Q: How does this starting nanobody sit on its target, an anti-sigma factor antagonist?

Target: MDIKVHVRESDDDAYVVELGGEIDVYTSPKVKDAITELIDQGHYNLVINLEKVRYIDSTGLGVLIGGLKRVREHGGTVNLVCTNPQIKKIFDITGLVKIFGIYDDETGAQKAFA

Starting binder: QVQLVETGGGLVQPGGSLKLSCAASGSISSLLLMGWYRQAPGKQRELVATMYIEDFIYSEDSVKGRFTISRDNAKNTVYLQMNSLKPEDTAVYYCNAIKLDRTLERYWGQGTQVTVSS

Predicted starting complex, target first:
């Protein structure tokens, strides 16, 4: 199963990483590379759009946590867009709702950088 | 399988300190997190502090500045240093872990009682 990764700049100097498919041990390197490339380019306010993600395991969660740590070292953050209740539940049971901003759409996630 | 063994609970006076330990064994090289929950009488179990991979830490506001979570990776042990203890900290403290793999399986210790009373 492959993962689709689309990176774009938003209107508020934030970058959006749009993901589609399943995030697991086989696909998470592609996600990690996209996030790392943005950080290496000096972009520290990231929105990870999980709307089209139907599955994420702890490997994928580890990639998100690592990205959050990296951007926070530069004063930025990672906000998530997630509408799938099953995916939201994973963030609830792991306690990640306490460290990630999770929003229903990109507008909310982008406004949180202000 | 992951097994968690907690130690360090006990009775202390308000203002006192305790250090809890949670040693993990089994398939532990791939844990996403280890952390502490507590459950006071008549209340739901609540998160206290978590150590995620990459040494990312979360602590509840009610314990920030008083409780410190730390980890010894060589021993696969997570600690909760509890200072300035208050009667409202009285609870059973549970160690928790989640595996970093496709299962996301959650593991609990048996719990250790912390009682803060004059």
């Amino acid at each position: 199963m492959d993962i689709k990764v689309h990176v774009r700049e938003s209107d508020d100097d934030a970058y959006v990483v749009e993901l589609g498919g399943e995030i697991d041990v086989y696909t998470s390197p592609k996600v990690k590379d996209a996030i790392t490339e943005l950080i290496d380019q000096g972009h520290y306010n990231l929105v990870i759009n999980l709307e089209k993600v139907r599955y994420i395991d702890s490997t994928g969660l580890g990639v998100l946590i690592g990205g959050l740590k990296r951007v926070r070292e530069h004063g930025g953050t990672v906000n998530l867009v997630c509408t799938n209740p099953q995916i939201k539940k994973i963030f609830d049971i792991t306690g990640l709702v306490k460290i990630f901003g999770i929003y229903d759409d990109e507008t909310g996630a982008q406004k949180a950088f202000a | 399988q992951v097994q968690l063994v907690e130690t360090g609970g006990g009775l202390v006076q308000p203002g006192g300190s305790l250090k809890l330990s949670c040693a993990a064994s089994g398939s532990i090289s791939s844990l996403l997190l280890m952390g502490w929950y507590r459950q006071a009488p008549g209340k739901q179990r609540e998160l206290v502090a978590t150590m995620y991979i990459e040494d990312f830490i979360y602590s509840e506001d009610s314990v920030k500045g008083r409780f410190t979570i730390s980890r010894d990776n060589a021993k696969n042990t997570v600690y909760l240093q509890m200072n300035s203890l208050k009667p409202e900290d009285t609870a059973v403290y549970y160690c928790n872990a989640i595996k970093l793999d496709r299962t996301l399986e959650r593991y609990w210790g048996q719990g250790t009682q912390v009682t803060v009373s004059s």

A: It covers a largely helical face. In its CDR2 loop, Tyr52 and Phe56 meet a hydrophobic patch around target Ile65, while framework Glu60 pairs with target Lys98. CDR3 lies along the target's Tyr55 to Ser58 stretch and reaches Ile90 and Thr94. Numbering is sequential along each chain, not by antibody convention. All structures, and all judgments of stronger, weaker or unchanged binding, are computed rather than measured.

Q: Binder Lys99 hydrogen-bonds to target Ser58 through its backbone. Does K99R hurt or help binding?

A: It is predicted to help, and becomes the reference. Arginine keeps that bond, while binder Glu54 gains a salt bridge to target Lys69 and binder Asp101 bonds to target Thr59. The benefit may be indirect.

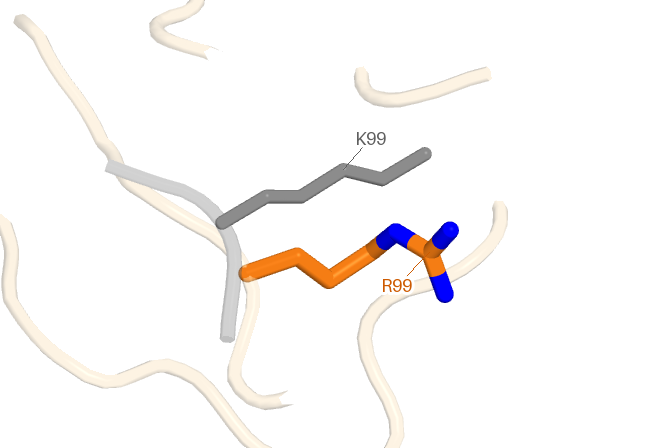
K99R, with the old side chain gray and the new orange; target residues, blue in other close-ups, are too distant to appear. Throughout, dashed lines are the polar contacts of just the one model drawn; a bond that most other predictions lack is treated as absent in the text.

Q: Binder Arg102 now contacts target Val25, Tyr26 and Tyr55, and binder Arg106 bonds to target Ile93's backbone. Would R102L/R106D help or hurt?

A: Hurt, and badly, in the prediction. Leucine only grazes the target, and aspartate finds no lasting partner. Losing the arginines' hydrogen bonds probably matters, though their shares cannot be separated.

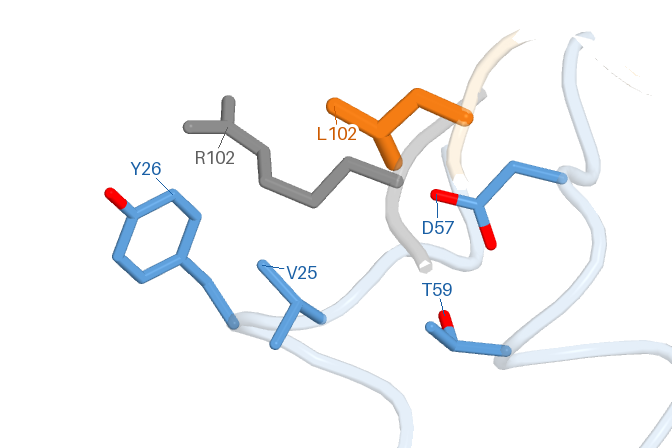
R102L beside target Val25, Tyr26, Asp57 and Thr59.

Q: Binder Asp101's backbone bonds to target Ser58 and Thr59, and binder Arg106 still reaches target Ile93. Is D101G/R106V better, worse or a tie?

A: Better, as modelled, so it is the new reference. Glycine's backbone bonds to target Tyr55, valine brushes target Ile93, and binder Leu32 and Ile98 settle against target Thr94. Removing an acid near target Asp57 may help, but this pair alone cannot show that.

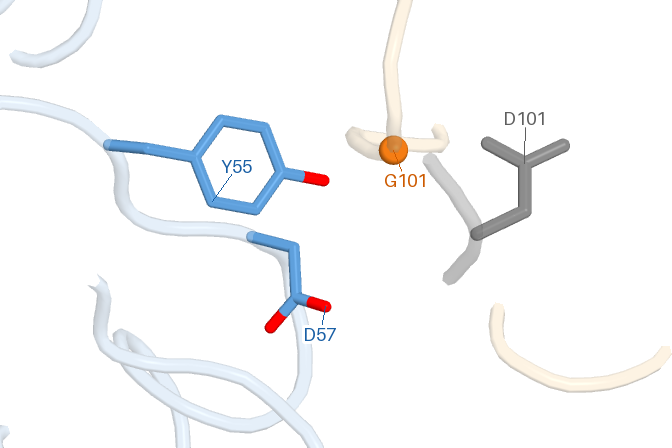
D101G near target Tyr55 and Asp57, with the old binder laid onto the new pose.

Q: Binder Ile53 touches target Gly62, binder Phe56 rests on target Ile65, Leu68, Lys69 and Ile99, and binder Val106 has little contact. Would I53V/F56Y/V106K disrupt binding?

A: No, it enhances predicted binding, and all three replacements enter the reference. Tyrosine keeps the ring's contacts and adds a hydrogen bond to target Arg72, while binder Val53 and Lys106 hardly reach the target. No single replacement can be credited.

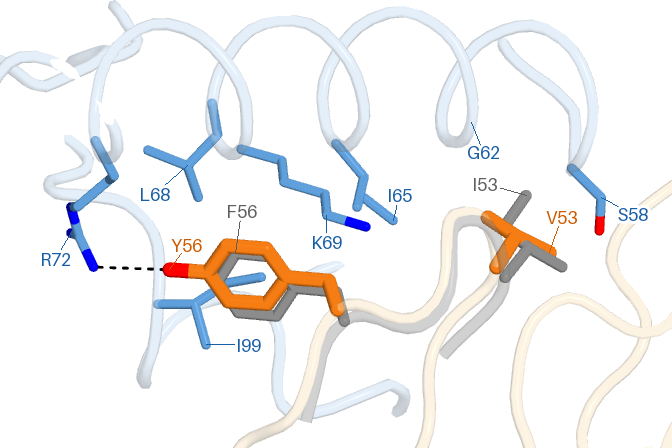
I53V/F56Y with target Gly62, Ile65, Leu68, Lys69, Arg72 and Ile99.

Q: Does Y56F, removing the hydroxyl that bonds to target Arg72, hurt or help?

A: Neither, by prediction, so the reference keeps Tyr56. Phenylalanine covers the same patch without that bond, suggesting the hydroxyl adds little.

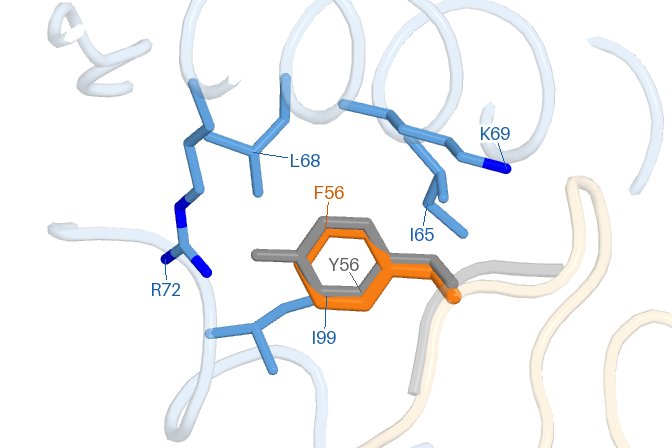
Y56F among target Ile65, Leu68, Lys69, Arg72 and Ile99.

Q: Binder Gly101 bonds to target Tyr55 through its backbone. Would G101S help or hurt?

A: Neither, really, in the model, and glycine stays. Serine makes the same bond, so a small neutral side chain seems to fit.

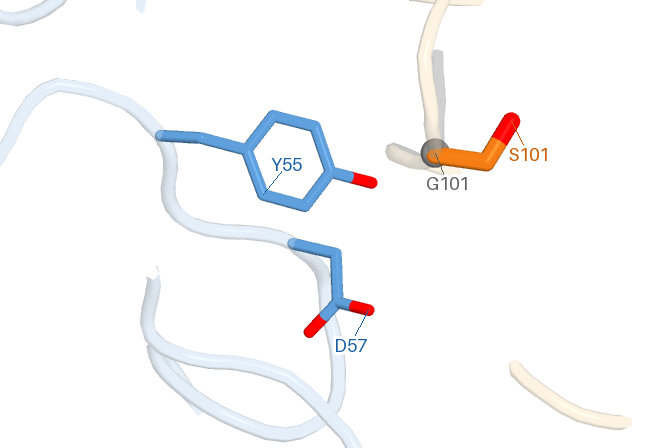
G101S beside target Tyr55 and Asp57.

Q: Y56F/G101D changes both those residues, the partners of target Arg72 and Tyr55. Better, worse or a tie?

A: Far worse, as computed. Phenylalanine stays on its patch, but aspartate loses the bond to target Tyr55 and barely meets target Ser58. Since Y56F alone ties, suspicion falls on the aspartate.

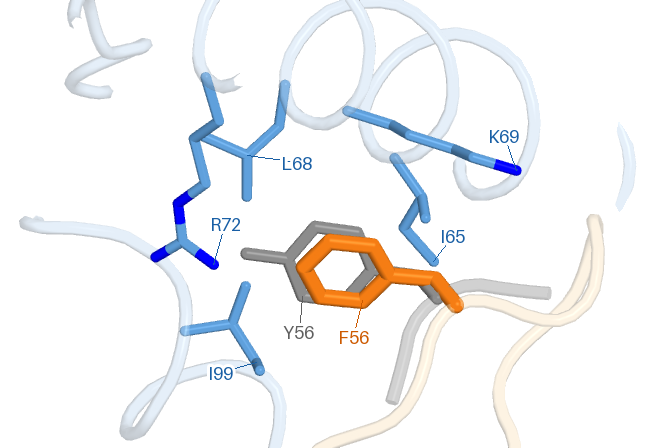
Y56F with target Ile65, Leu68, Lys69, Arg72 and Ile99.

Q: Binder Leu100 lies against target Asp57, Leu61 and Ile90, its backbone bonded to target Ser58. Would L100D disrupt binding?

A: Yes, predicted binding is severely disrupted. Aspartate hydrogen-bonds to target Ser58 but abandons the hydrophobic contacts and sits close to target Asp57. Repulsion between the acids and lost packing probably outweigh those bonds.

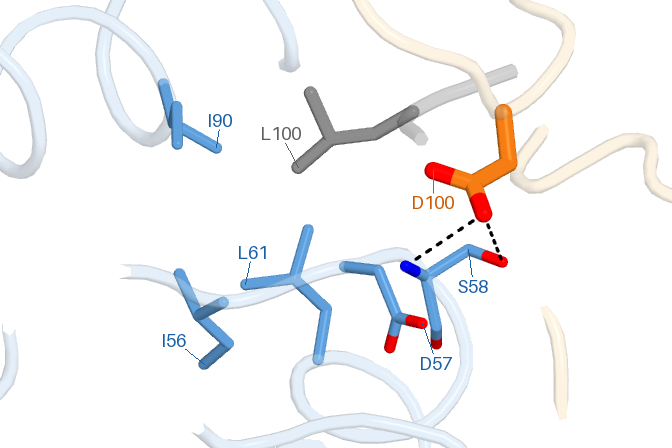
L100D among target Asp57, Ser58, Leu61 and Ile90.

Q: In CDR1, binder Ser30's backbone bonds to target Ser58. Does S30R hurt or help?

A: Neither, according to the prediction, so serine remains. Arginine bonds to target Thr59 instead, apparently an even trade.

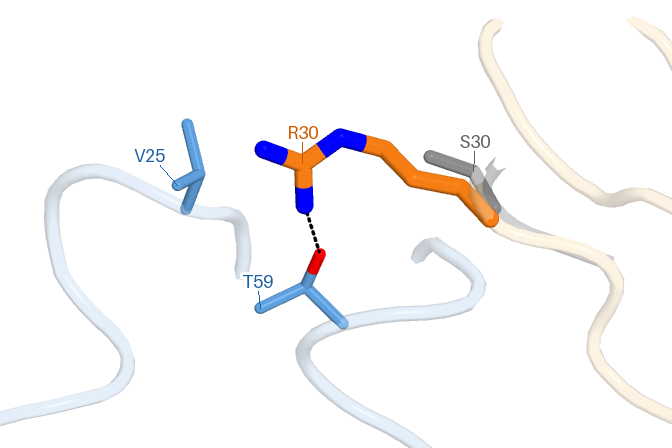
S30R near target Val25 and Thr59.

Q: Binder Tyr52 touches target Ile65, Leu96 and Ile99 and bonds to the target backbone at Thr94 and Gly95. Would Y52L help or hurt?

A: Hurt, by a large computed margin. Leucine still meets target Ile65 and Leu96 but loses Ile99 and the hydrogen bonds, and contacts elsewhere loosen. This site seems to need tyrosine's reach, its hydroxyl, or both.

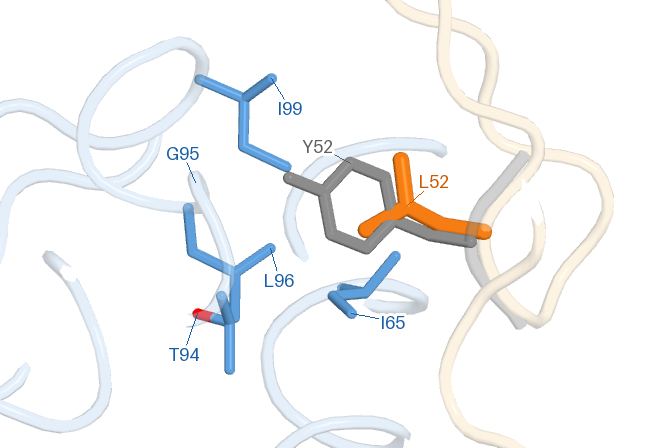
Y52L with target Ile65, Thr94, Gly95, Leu96 and Ile99.

Q: Binder Ile98 rests against target Ile93 and Thr94. How would you tag I98Q: better, worse or tie?

A: Worse, in the prediction. Glutamine only skims both residues, and its polar amide is probably a poorer match for this largely nonpolar surface.

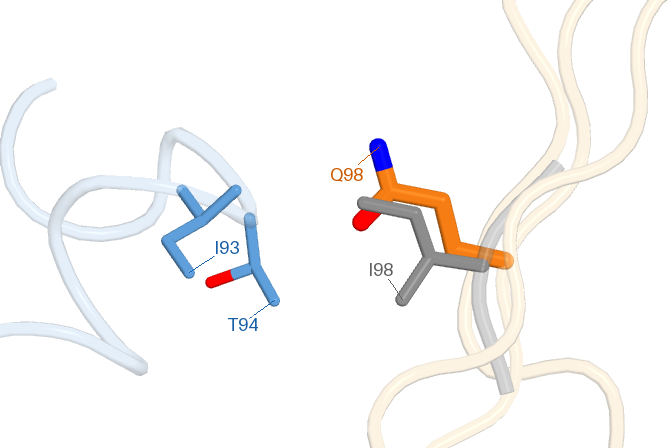
I98Q beside target Ile93 and Thr94.

Q: Binder Tyr58 leans on target Lys98 and Ile99. Would Y58F disrupt binding?

A: No, modelled binding looks undisturbed, and the reference stands. Phenylalanine keeps both contacts, so the hydroxyl appears dispensable.

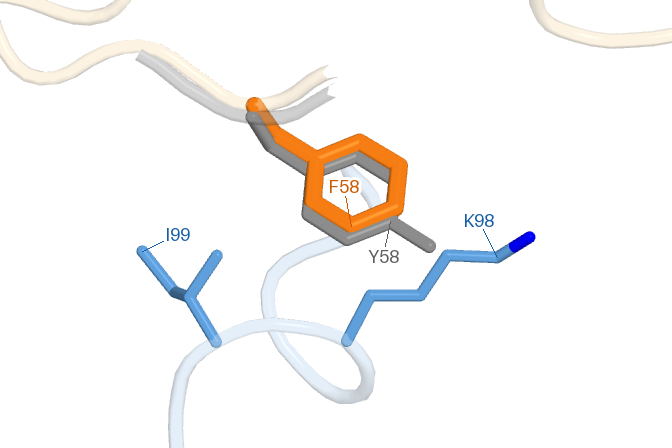
Y58F beside target Lys98 and Ile99.

Q: Binder Leu33 touches target Thr94, and binder Leu100 sits by target Asp57, Leu61 and Ile90. Does L33I/L100I hurt or help?

A: It is predicted to hurt greatly. Both isoleucines keep the old contacts, and binder Ile100 even adds target Thr94, although binder Gly101 loses its bond to target Tyr55. The contacts do not explain so large a drop. Branching nearer the backbone might strain either position.

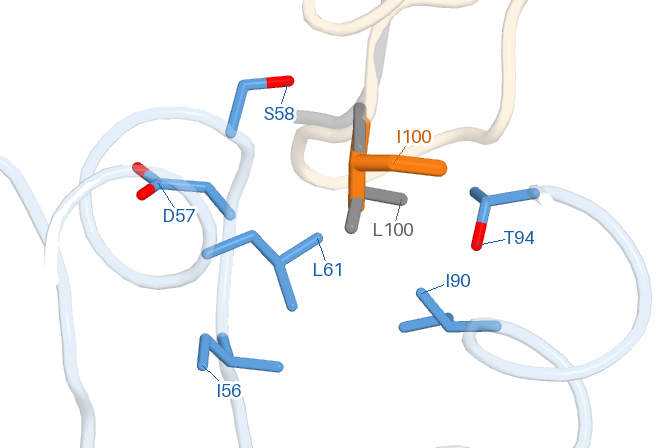
L100I among target Asp57, Ser58, Leu61, Ile90 and Thr94.

Q: L33N/E54N/L100S changes those same leucines plus binder Glu54, which contacts target Ile65, Gly66 and Lys69. Would it help or hurt?

A: Hurt, as modelled. Binder Asn33 scarcely reaches target Thr94, binder Asn54 loses target Ile65, and serine gives up target Leu61 and Ile90. The backbone hydrogen bonds survive, which points to lost packing without singling out a position.

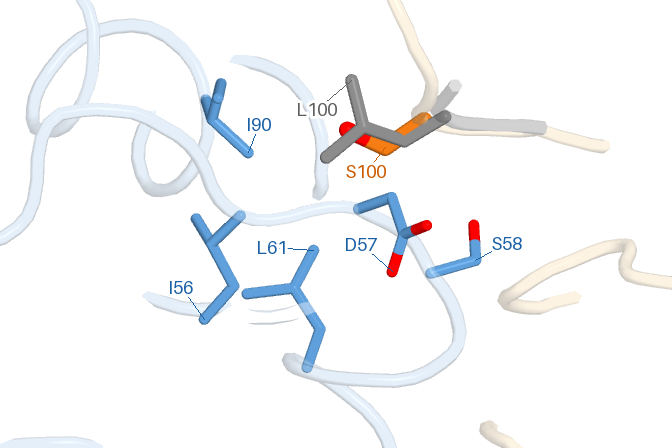
L100S among target Asp57, Ser58, Leu61 and Ile90.

Q: Take G101D alone, where the binder's glycine bonds to target Tyr55. Better, worse or a tie?

A: Far worse, by computation. Aspartate holds no stable contact with the target. Because serine is tolerated, the likely trouble is extra bulk or negative charge near target Asp57. This also supports a role for D101G in the earlier gain.

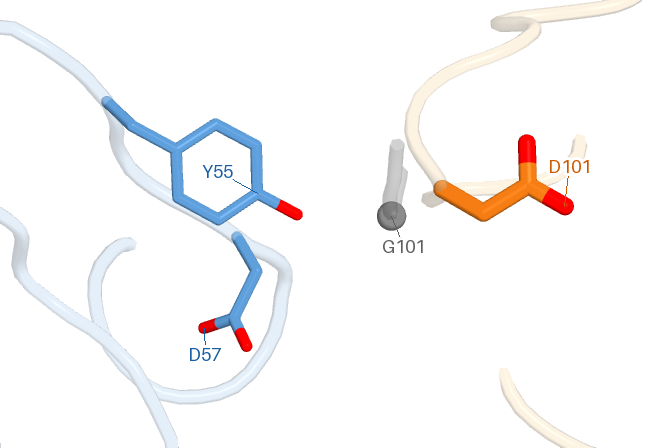
G101D near target Tyr55 and Asp57.

Q: Binder Leu32 touches target Ser58, Leu61 and Thr94, while binder Tyr56 covers the hydrophobic patch beside target Arg72. Would L32I/Y56E disrupt binding?

A: Yes, binding is expected to weaken. Isoleucine keeps leucine's partners. Glutamate forms a salt bridge with target Arg72 but loses target Leu68 and Ile99, and binder Leu100's backbone bonds to target Ser58 disappear. A charge pair may not repay the loss of a ring, though either replacement could contribute.

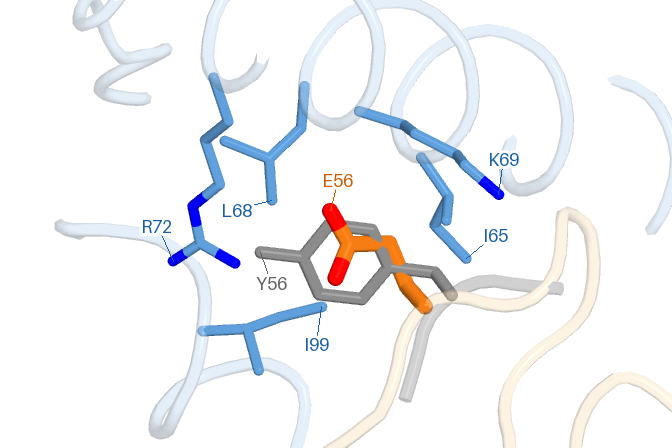
Y56E with target Ile65, Leu68, Lys69, Arg72 and Ile99.

Q: Binder Val53 grazes target Gly62 and Ile65, and binder Tyr58 meets target Lys98 and Ile99. Does V53I/Y58M hurt or help?

A: It hurts predicted binding. Isoleucine regains contact with target Gly62 and methionine keeps tyrosine's partners, so the contacts offer no explanation. A flat ring may fit better than a flexible chain, but neither replacement is isolated.

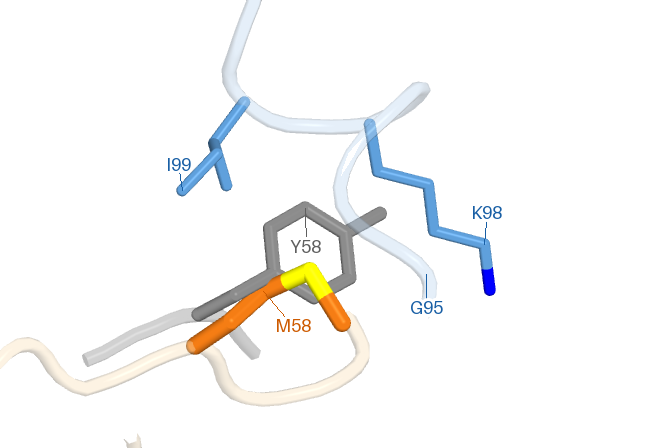
Y58M near target Gly95, Lys98 and Ile99.

Q: Which design comes out best overall?

A: The reference carrying I53V/F56Y/K99R/D101G/R106K relative to the start. It is predicted to bind far better than the starting design, with a confidently modelled interface.

Final binder: QVQLVETGGGLVQPGGSLKLSCAASGSISSLLLMGWYRQAPGKQRELVATMYVEDYIYSEDSVKGRFTISRDNAKNTVYLQMNSLKPEDTAVYYCNAIRLGRTLEKYWGQGTQVTVSS

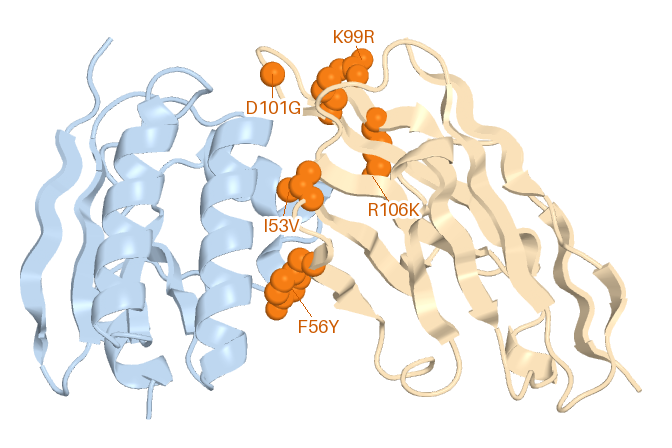
The final complex, with the target pale blue, the binder pale orange and side chains that differ from the start as orange spheres.

Q: What does this target want from a binder?

A: The predictions favor aromatic CDR2 side chains over the target's helical patch around Ile65 and Ile99. That means tyrosine at binder position 52, where it also bonds to the target backbone, and tyrosine or phenylalanine at 56 and 58. Beside them, binder Glu60 keeps its salt bridge with target Lys98.

They also favor aliphatic packing: binder Leu100 against target Leu61 and Ile90, with its backbone bonded to target Ser58, and binder Leu32, Leu33 and Ile98 around target Thr94. The evidence for positions 32 and 33 comes only from combined replacements. Binder position 101 does best small and neutral, as glycine or serine, while position 30 accepts serine or arginine.

They disfavor aspartate at binder positions 100 and 101, near target Asp57, and polar substitutes for the packing residues. Even exchanging leucine for isoleucine at 33 and 100 together is predicted to be costly, so shape seems to matter alongside hydrophobicity.